# Designing a minibinder for Enhancer of yellow 2

The target is Enhancer of yellow 2 transcription factor from Chironomidae.

Target sequence: MFNKMLSRNINDHNNVNAKRVAEQMTILRGERMLLKDYLVQSLQESGWDDKVRILCREEIAKANGLISVDSLVDRVTPKARKEIPDELKADMILKIKKVLLQAKED

Starting binder: MSKEELKKVAKKIQKKSVDLYGLEITYKIMEENKEALIKKYAKKLGLSEKEAEEFFDAIVEEFKKMEKELEEEIKELSQ

Predicted structure:
């Protein structure tokens, strides 16, 4: 008797879980978009966009102009990520933690 | 490379860098706070801790899948 009640509750939980998971994923995707917009704007204000263009010119010069678009992207992307300002990285960590760990339901 | 082509390539690098950084740091923060998040999701979603761990793993897997798809999409556009 008791074990059948537990099994039924688990199955009902699984149906509710699928709907709640989908709803939670939708919320997380929306929060990610807002944080991405903040990051993009902050990087532009820091001058990072110009640093990326400078890095591109440097890599092209090293290859004497003989570099594919794919190779340029692959070589510059890790350098560009390293140039993200440390203060902005710390700020993003705090904002992401707030979104993920916020307990309030609304 | 022309000025216009350089601008387009730099924009691809800027977008890829932002998206990859955002995805990487998000799931790393989730993994670093796994127990707290599992307990939060168990309470918020009415789940056992085992079910909340499965939900947590699904979210992390979704972020890793998005990262992989972004790398594949950018390579196709570059060809």
């Amino acid at each position: 008797m008791f074990n059948k009640m537990l099994s039924r509750n688990i199955n009902d939980h699984n149906n509710v879980n699928a709907k709640r998971v989908a709803e939670q994923m939708t919320i997380l995707r929306g929060e990610r978009m807002l944080l991405k917009d903040y990051l993009v704007q902050s990087l532009q204000e820091s001058g990072w966009d110009d640093k990326v263009r400078i890095l591109c010119r440097e890599e092209i010069a090293k290859a004497n102009g003989l570099i594919s678009v794919d190779s340029l992207v692959d070589r510059v992307t890790p350098k560009a990520r390293k140039e993200i300002p440390d203060e902005l990285k710390a700020d993003m960590i705090l904002k992401i933690k707030k979104v993920l760990l916020q307990a309030k339901e609304d | 490379m022309s000025k216009e082509e350089l601008k387009k390539v730099a924009k691809k690098i800027q977008k890829k860098s932002v998206d990859l950084y955002g995805l990487e740091i998000t799931y790393k923060i989730m993994e670093e706070n796994k127990e707290a998040l599992i307990k939060k999701y168990a309470k918020k979603l009415g789940l056992s801790e085992k079910e909340a761990e499965e939900f947590f793993d699904a979210i992390v897997e979704e972020f890793k899948k998005m990262e992989k798809e972004l790398e594949e999409e950018i390579k196709e556009l570059s060809q």

All structures and binding effects here are model predictions, and experiments might show otherwise.

## Variant 1

Do Ile29Asp and Lys40Glu in the binder favour or disfavour complex formation?

Prediction: Strongly disfavoured relative to the parent, the best design so far. In helix 1, Ile29 packs against target Ile93, Ile96, Lys97 and Leu100, while Lys40 hydrogen-bonds to the target backbone. The variant has no reliable pose, plausibly because aspartate suits that greasy patch poorly. Both changes are dropped.

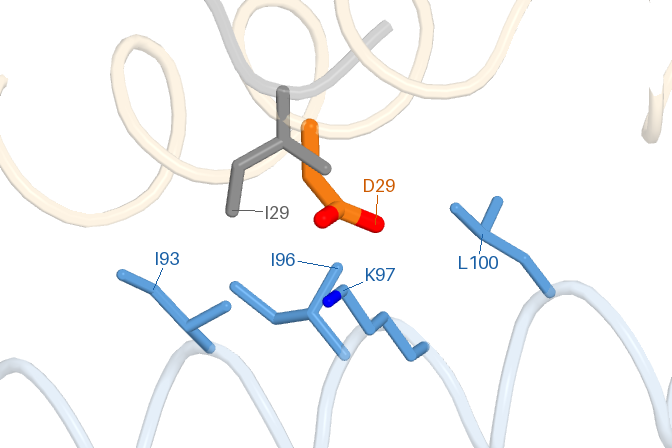
Ile29Asp near target Ile93, Ile96, Lys97 and Leu100, with the old side chain gray, the new orange and target residues blue. Here and below, any dashes link polar atoms that lie close in one sampled model; the text goes by what most predictions agree on, which may be fewer bonds.

## Variant 2

Gain, loss or no change from Lys44Arg and Ile59Val?

Prediction: Essentially no change. Arg44 adds hydrogen bonds to target Gln24 and Gln102, while the shorter Val59, in helix 2, loosens packing against target Met25 and Leu28. These effects may cancel, and the parent stays.

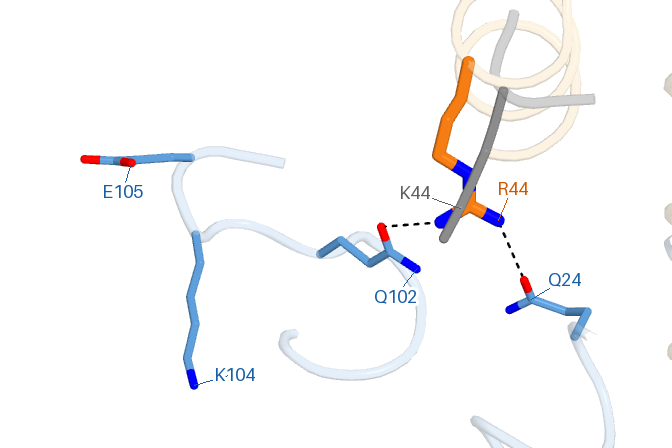
Lys44Arg near target Gln24 and Gln102.

## Variant 3

Is Val9Lys with Ser78Val worth synthesizing for tighter binding?

Prediction: No, it probably binds far worse. Lys9 still meets target Val69 and Leu72 but brings charge to a nonpolar surface. Val78 trades serine's hydrogen bond to target Asp70 for contact with Val69. Either could be costly, and neither is kept.

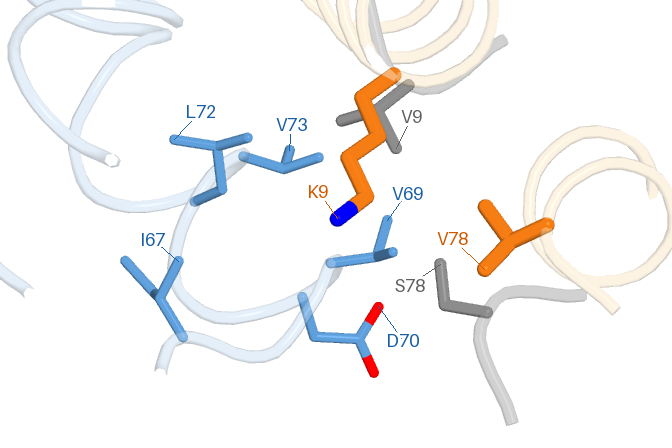
Val9Lys and Ser78Val near target Val69, Asp70 and Leu72.

## Variant 4

Do Leu37Lys and Glu51Leu hurt or help binding?

Prediction: They hurt badly and are dropped. Leu37 rests on target Leu100 and Leu101, whereas Glu51 hardly reaches the target. No dependable pose emerges, and placing a charge against two leucines is the likelier cause.

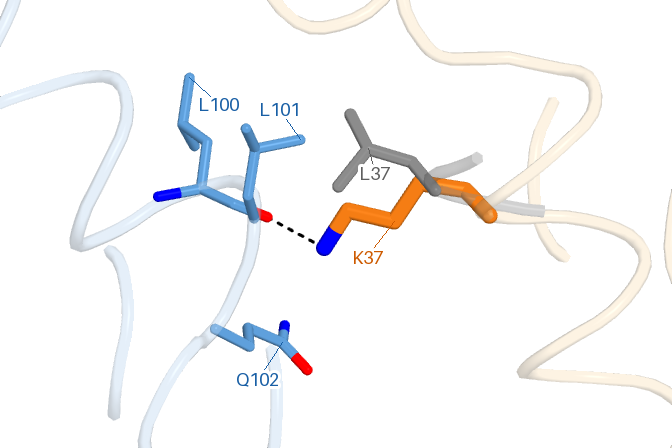
Leu37Lys near target Leu100 and Leu101.

## Variant 5

Is Thr26Ser with Glu62Asp affinity-enhancing, affinity-reducing or neutral?

Prediction: Roughly neutral, so the parent stays. Position 26 only grazes the target with either residue. Asp62 gives up glutamate's packing on target Met25 and moves the salt bridge from target Arg29 to Arg32, suggesting that either arginine can serve.

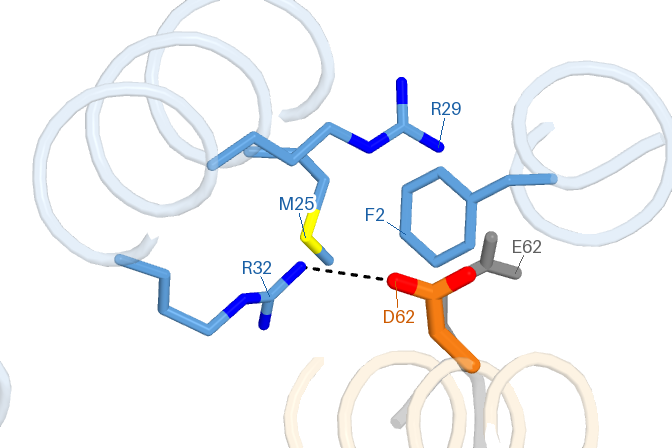
Glu62Asp near target Met25, Arg29 and Arg32.

## Variant 6

Would Gln14Lys and Glu51Gln be worth keeping for binding?

Prediction: Not especially; binding barely changes. Lys14 retains contact with target Trp48, reaches Val40 and forms a salt bridge with Asp49, while Gln51 hydrogen-bonds to target His13. Such polar pairings may barely repay the cost of displacing water. The parent stays.

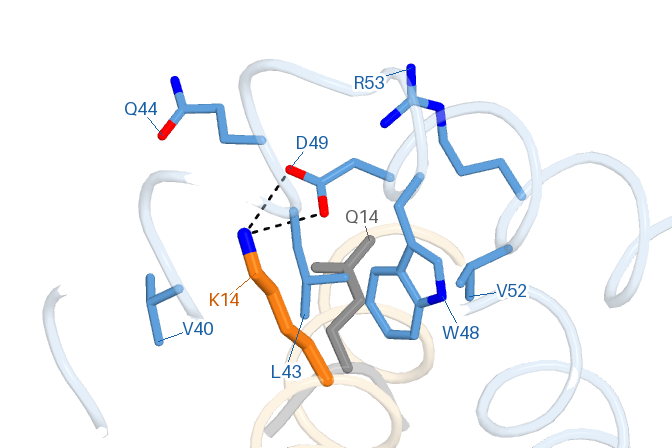
Gln14Lys near target Val40, Trp48 and Asp49.

## Variant 7

Is complex formation favoured or disfavoured by Gln14Ala and Leu20Phe?

Prediction: Favoured, and this becomes the parent. Ala14 touches target Trp48 as glutamine did, and Phe20, like leucine, only brushes target Arg81. Elsewhere, binder Asp19 gains a hydrogen bond to target Arg32. The changed residues' contacts do not explain the gain, though alanine's preference for helices may contribute.

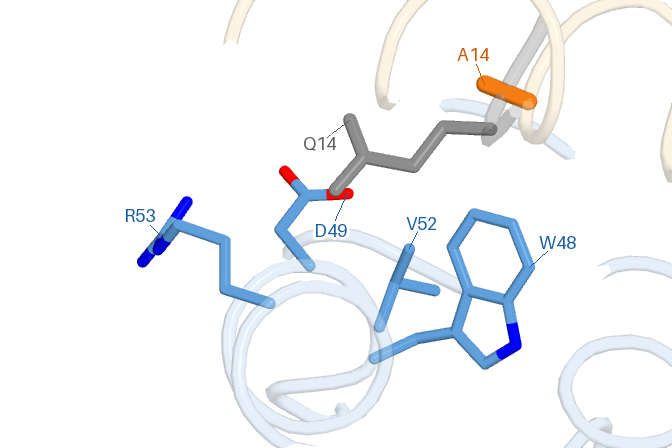
Gln14Ala near target Trp48.

## Variant 8

Gain, loss or no change from Gly22Leu and Ala58Leu?

Prediction: Gain, and both carry forward. Gly22 scarcely meets the target, but Leu22 packs against its Arg32, Leu35, Lys36 and Ile96. Leu58 keeps alanine's contact with target Val21. Filling the gap at 22 and replacing a flexible glycine plausibly help, although neither change is tested alone.

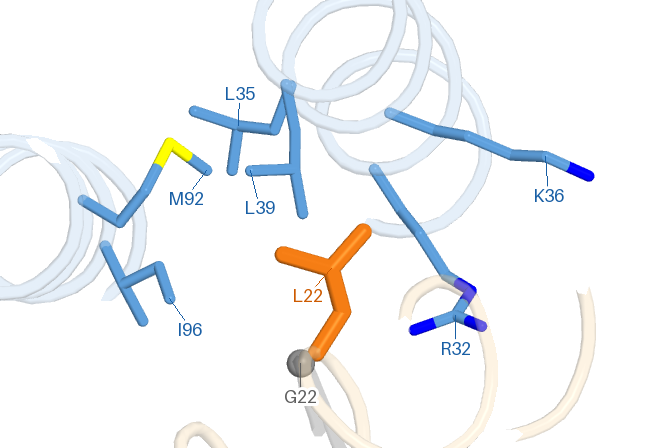
Gly22Leu near target Arg32, Leu35, Lys36 and Ile96.

## Variant 9

If the goal is tighter binding, is Lys40Asn with Phe55Ile worth making?

Prediction: Probably not; binding looks unchanged. Asn40 hydrogen-bonds to the backbone of target Leu101 in place of Leu100. Ile55 keeps phenylalanine's packing on target Arg20 and Val21, exchanging Gln24 for Asn17. Each seems an adequate substitute, but the parent stays.

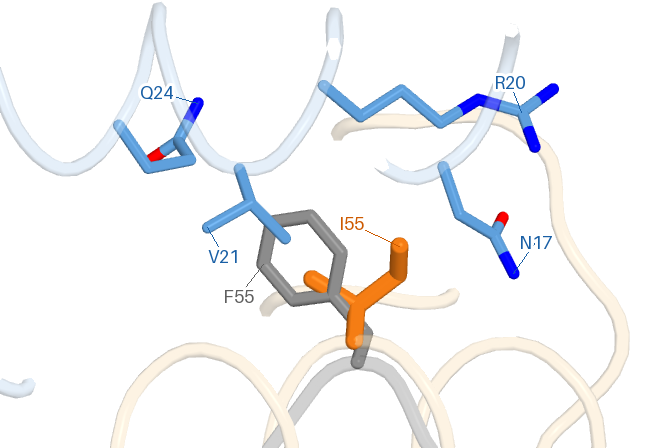
Phe55Ile near target Asn17, Arg20, Val21 and Gln24.

## Variant 10

Do Ser17Asp and Ile74Leu hurt or help binding?

Prediction: They help, giving a new parent. Asp17 keeps serine's contact with target Trp48, adds Thr77, and forms both a salt bridge and a backbone hydrogen bond with target Arg81. Position 74 makes no lasting contact before or after, so the charge pairing is the likelier source.

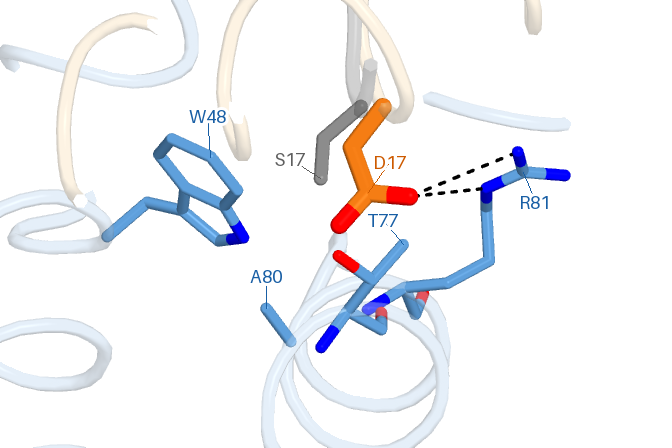
Ser17Asp near target Trp48, Thr77 and Arg81.

## Variant 11

Is Val9Leu with Met66Tyr affinity-enhancing, affinity-reducing or neutral?

Prediction: Affinity-reducing, so the parent stays. Leu9 holds target Val69 and Leu72 but loses Val73. In helix 2, Tyr66 gives up methionine's packing on target Arg29 and Arg32. The binder shifts position, suggesting that one or both bulkier side chains fit poorly.

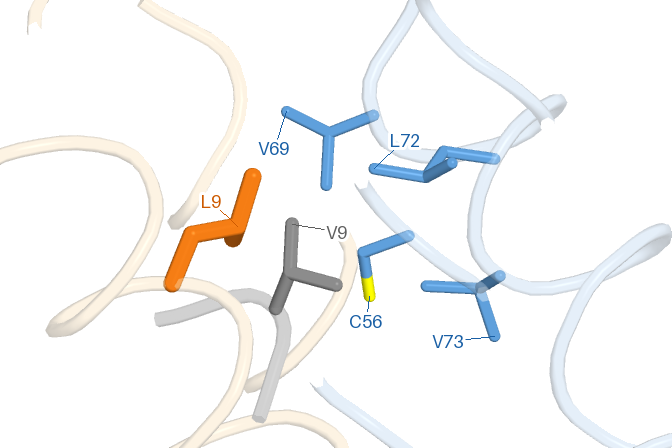
Val9Leu near target Val69, Leu72 and Val73.

## Variant 12

Would Leu22Phe and Phe55Glu be worth adopting for binding?

Prediction: No, binding declines sharply. Phe22 reaches further than leucine, touching target Ile27 and Met92 among others, but the pose moves. Glu55 abandons target Arg20, Val21 and Gln24 for Met25. Crowding at 22 or lost hydrophobic packing at 55 could be responsible, and both changes are dropped.

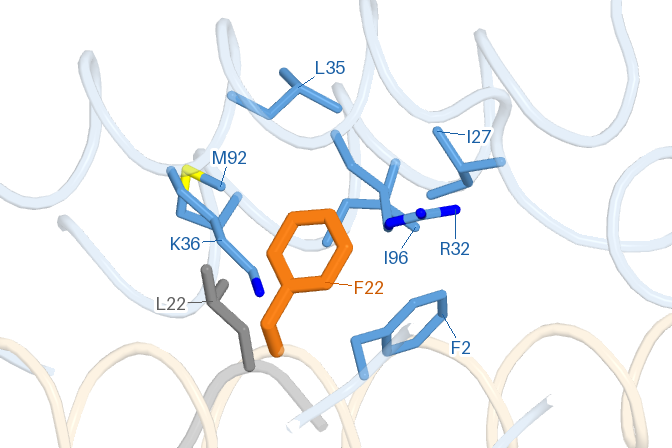
Leu22Phe near target Ile27, Leu35, Lys36 and Met92.

## Variant 13

Do Glu5Ile and Tyr41Ala favour or disfavour complex formation?

Prediction: Strongly disfavoured, and neither is kept. Glu5 packs on target Val69, which Ile5 only skims, and Ala41 loses tyrosine's faint contact with target Gln24. Binder Met1 also loses target Ile67 and Val69. The start of helix 1 may be loosening, or Tyr41 may support the binder's own fold.

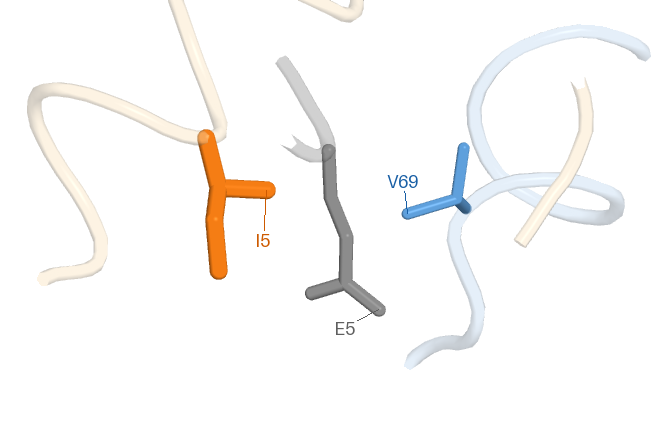
Glu5Ile near target Val69.

## Variant 14

Gain, loss or no change from Leu23Ser and Leu58Gln?

Prediction: A large loss, so the parent stays. Ser23 hydrogen-bonds to target Arg32, which leucine hardly reaches, but Gln58 loses leucine's packing on target Val21. One new polar bond may be poor compensation for removing two hydrophobic side chains.

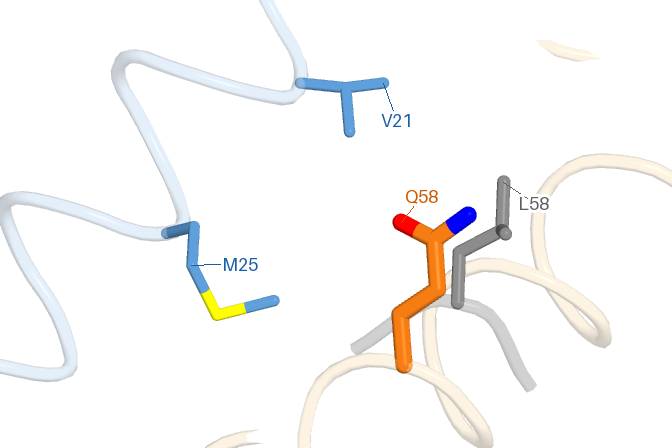
Leu58Gln near target Val21 and Met25.

## Variant 15

Is Glu5Val with Lys12Arg worth synthesizing for tighter binding?

Prediction: No, it probably binds much worse and is dropped. Arg12 preserves lysine's salt bridge to target Asp70 and packing on Val73. Val5, like Ile5, pulls back from target Val69, and binder Met1 again loses contacts. A β-branched residue may suit this helix position poorly, though neither variant isolates it.

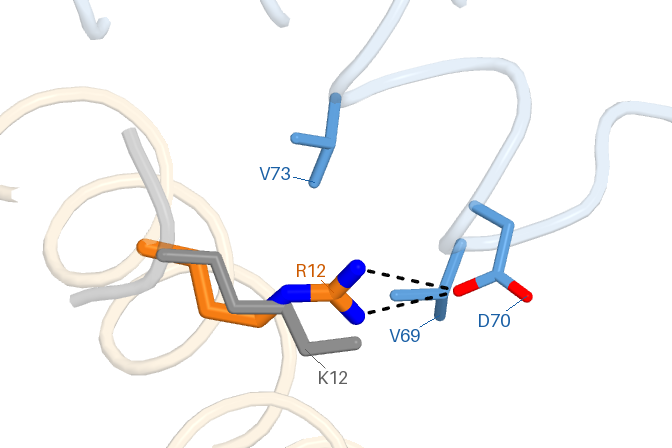
Lys12Arg near target Val69, Asp70 and Val73.

## Variant 16

Do Ile25Leu and Met66Ala hurt or help binding?

Prediction: They hurt greatly, and the parent stays. Leu25 packs on target Ile93 and Ile96 just as isoleucine does. Ala66 loses methionine's packing on target Arg29 and Arg32, and binder Asp19 loses its bonds to Arg32. Together with the tyrosine variant, this suggests that position 66 needs a long, flexible side chain.

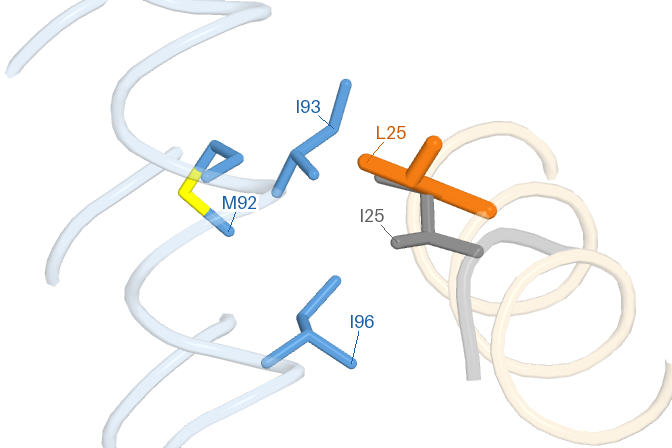
Ile25Leu near target Ile93 and Ile96.

## The final design

The best design is variant 10, which carries Gln14Ala, Ser17Asp, Leu20Phe, Gly22Leu, Ala58Leu and Ile74Leu. It is predicted to bind far better than the starting binder, with a confidently modelled interface.

Final binder: MSKEELKKVAKKIAKKDVDFYLLEITYKIMEENKEALIKKYAKKLGLSEKEAEEFFDLIVEEFKKMEKELEEELKELSQ

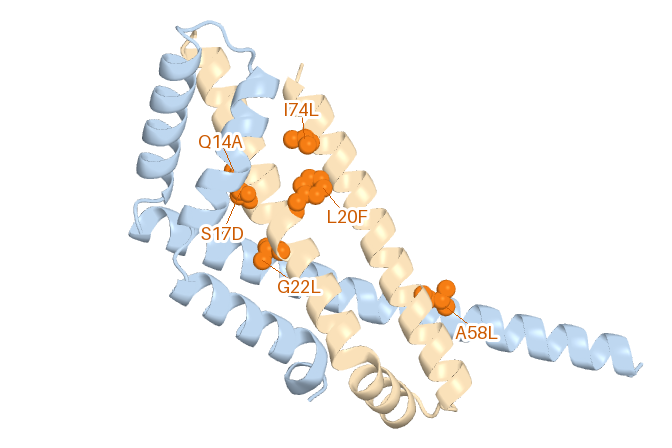
The whole final complex, with the target pale blue, the binder pale orange and side chains that differ from the start as orange spheres.

## What this target wants

Because changes come in pairs, preferences at single positions are inferences.

Along binder helix 1, the predictions favour hydrophobic residues of matching size. Val9 and Ile13 cover the target surface around Val73, and Leu22 sits against target Lys36 and Leu39. Ile25, Ile29 and Leu37 line the target stretch from Ile93 to Leu101. On helix 2, they favour phenylalanine or isoleucine at 55 and leucine at 58 against target Val21, with methionine at 66 along target Arg29 and Arg32.

They also favour complementary charges: binder Asp17 and Glu24 with target Arg81, Asp19 with target Arg32 and Lys36, and Lys12 and Lys16 with target Asp70 and Asp74. Position 40 appears to accept lysine or asparagine as a hydrogen-bond donor to the target backbone.

The predictions argue against charge at binder positions 9, 29, 37 and 55, glutamine at 58, β-branched residues at 5, extra bulk at 9 or 22, and tyrosine or alanine at 66. Added contacts alone do not ensure better predicted binding.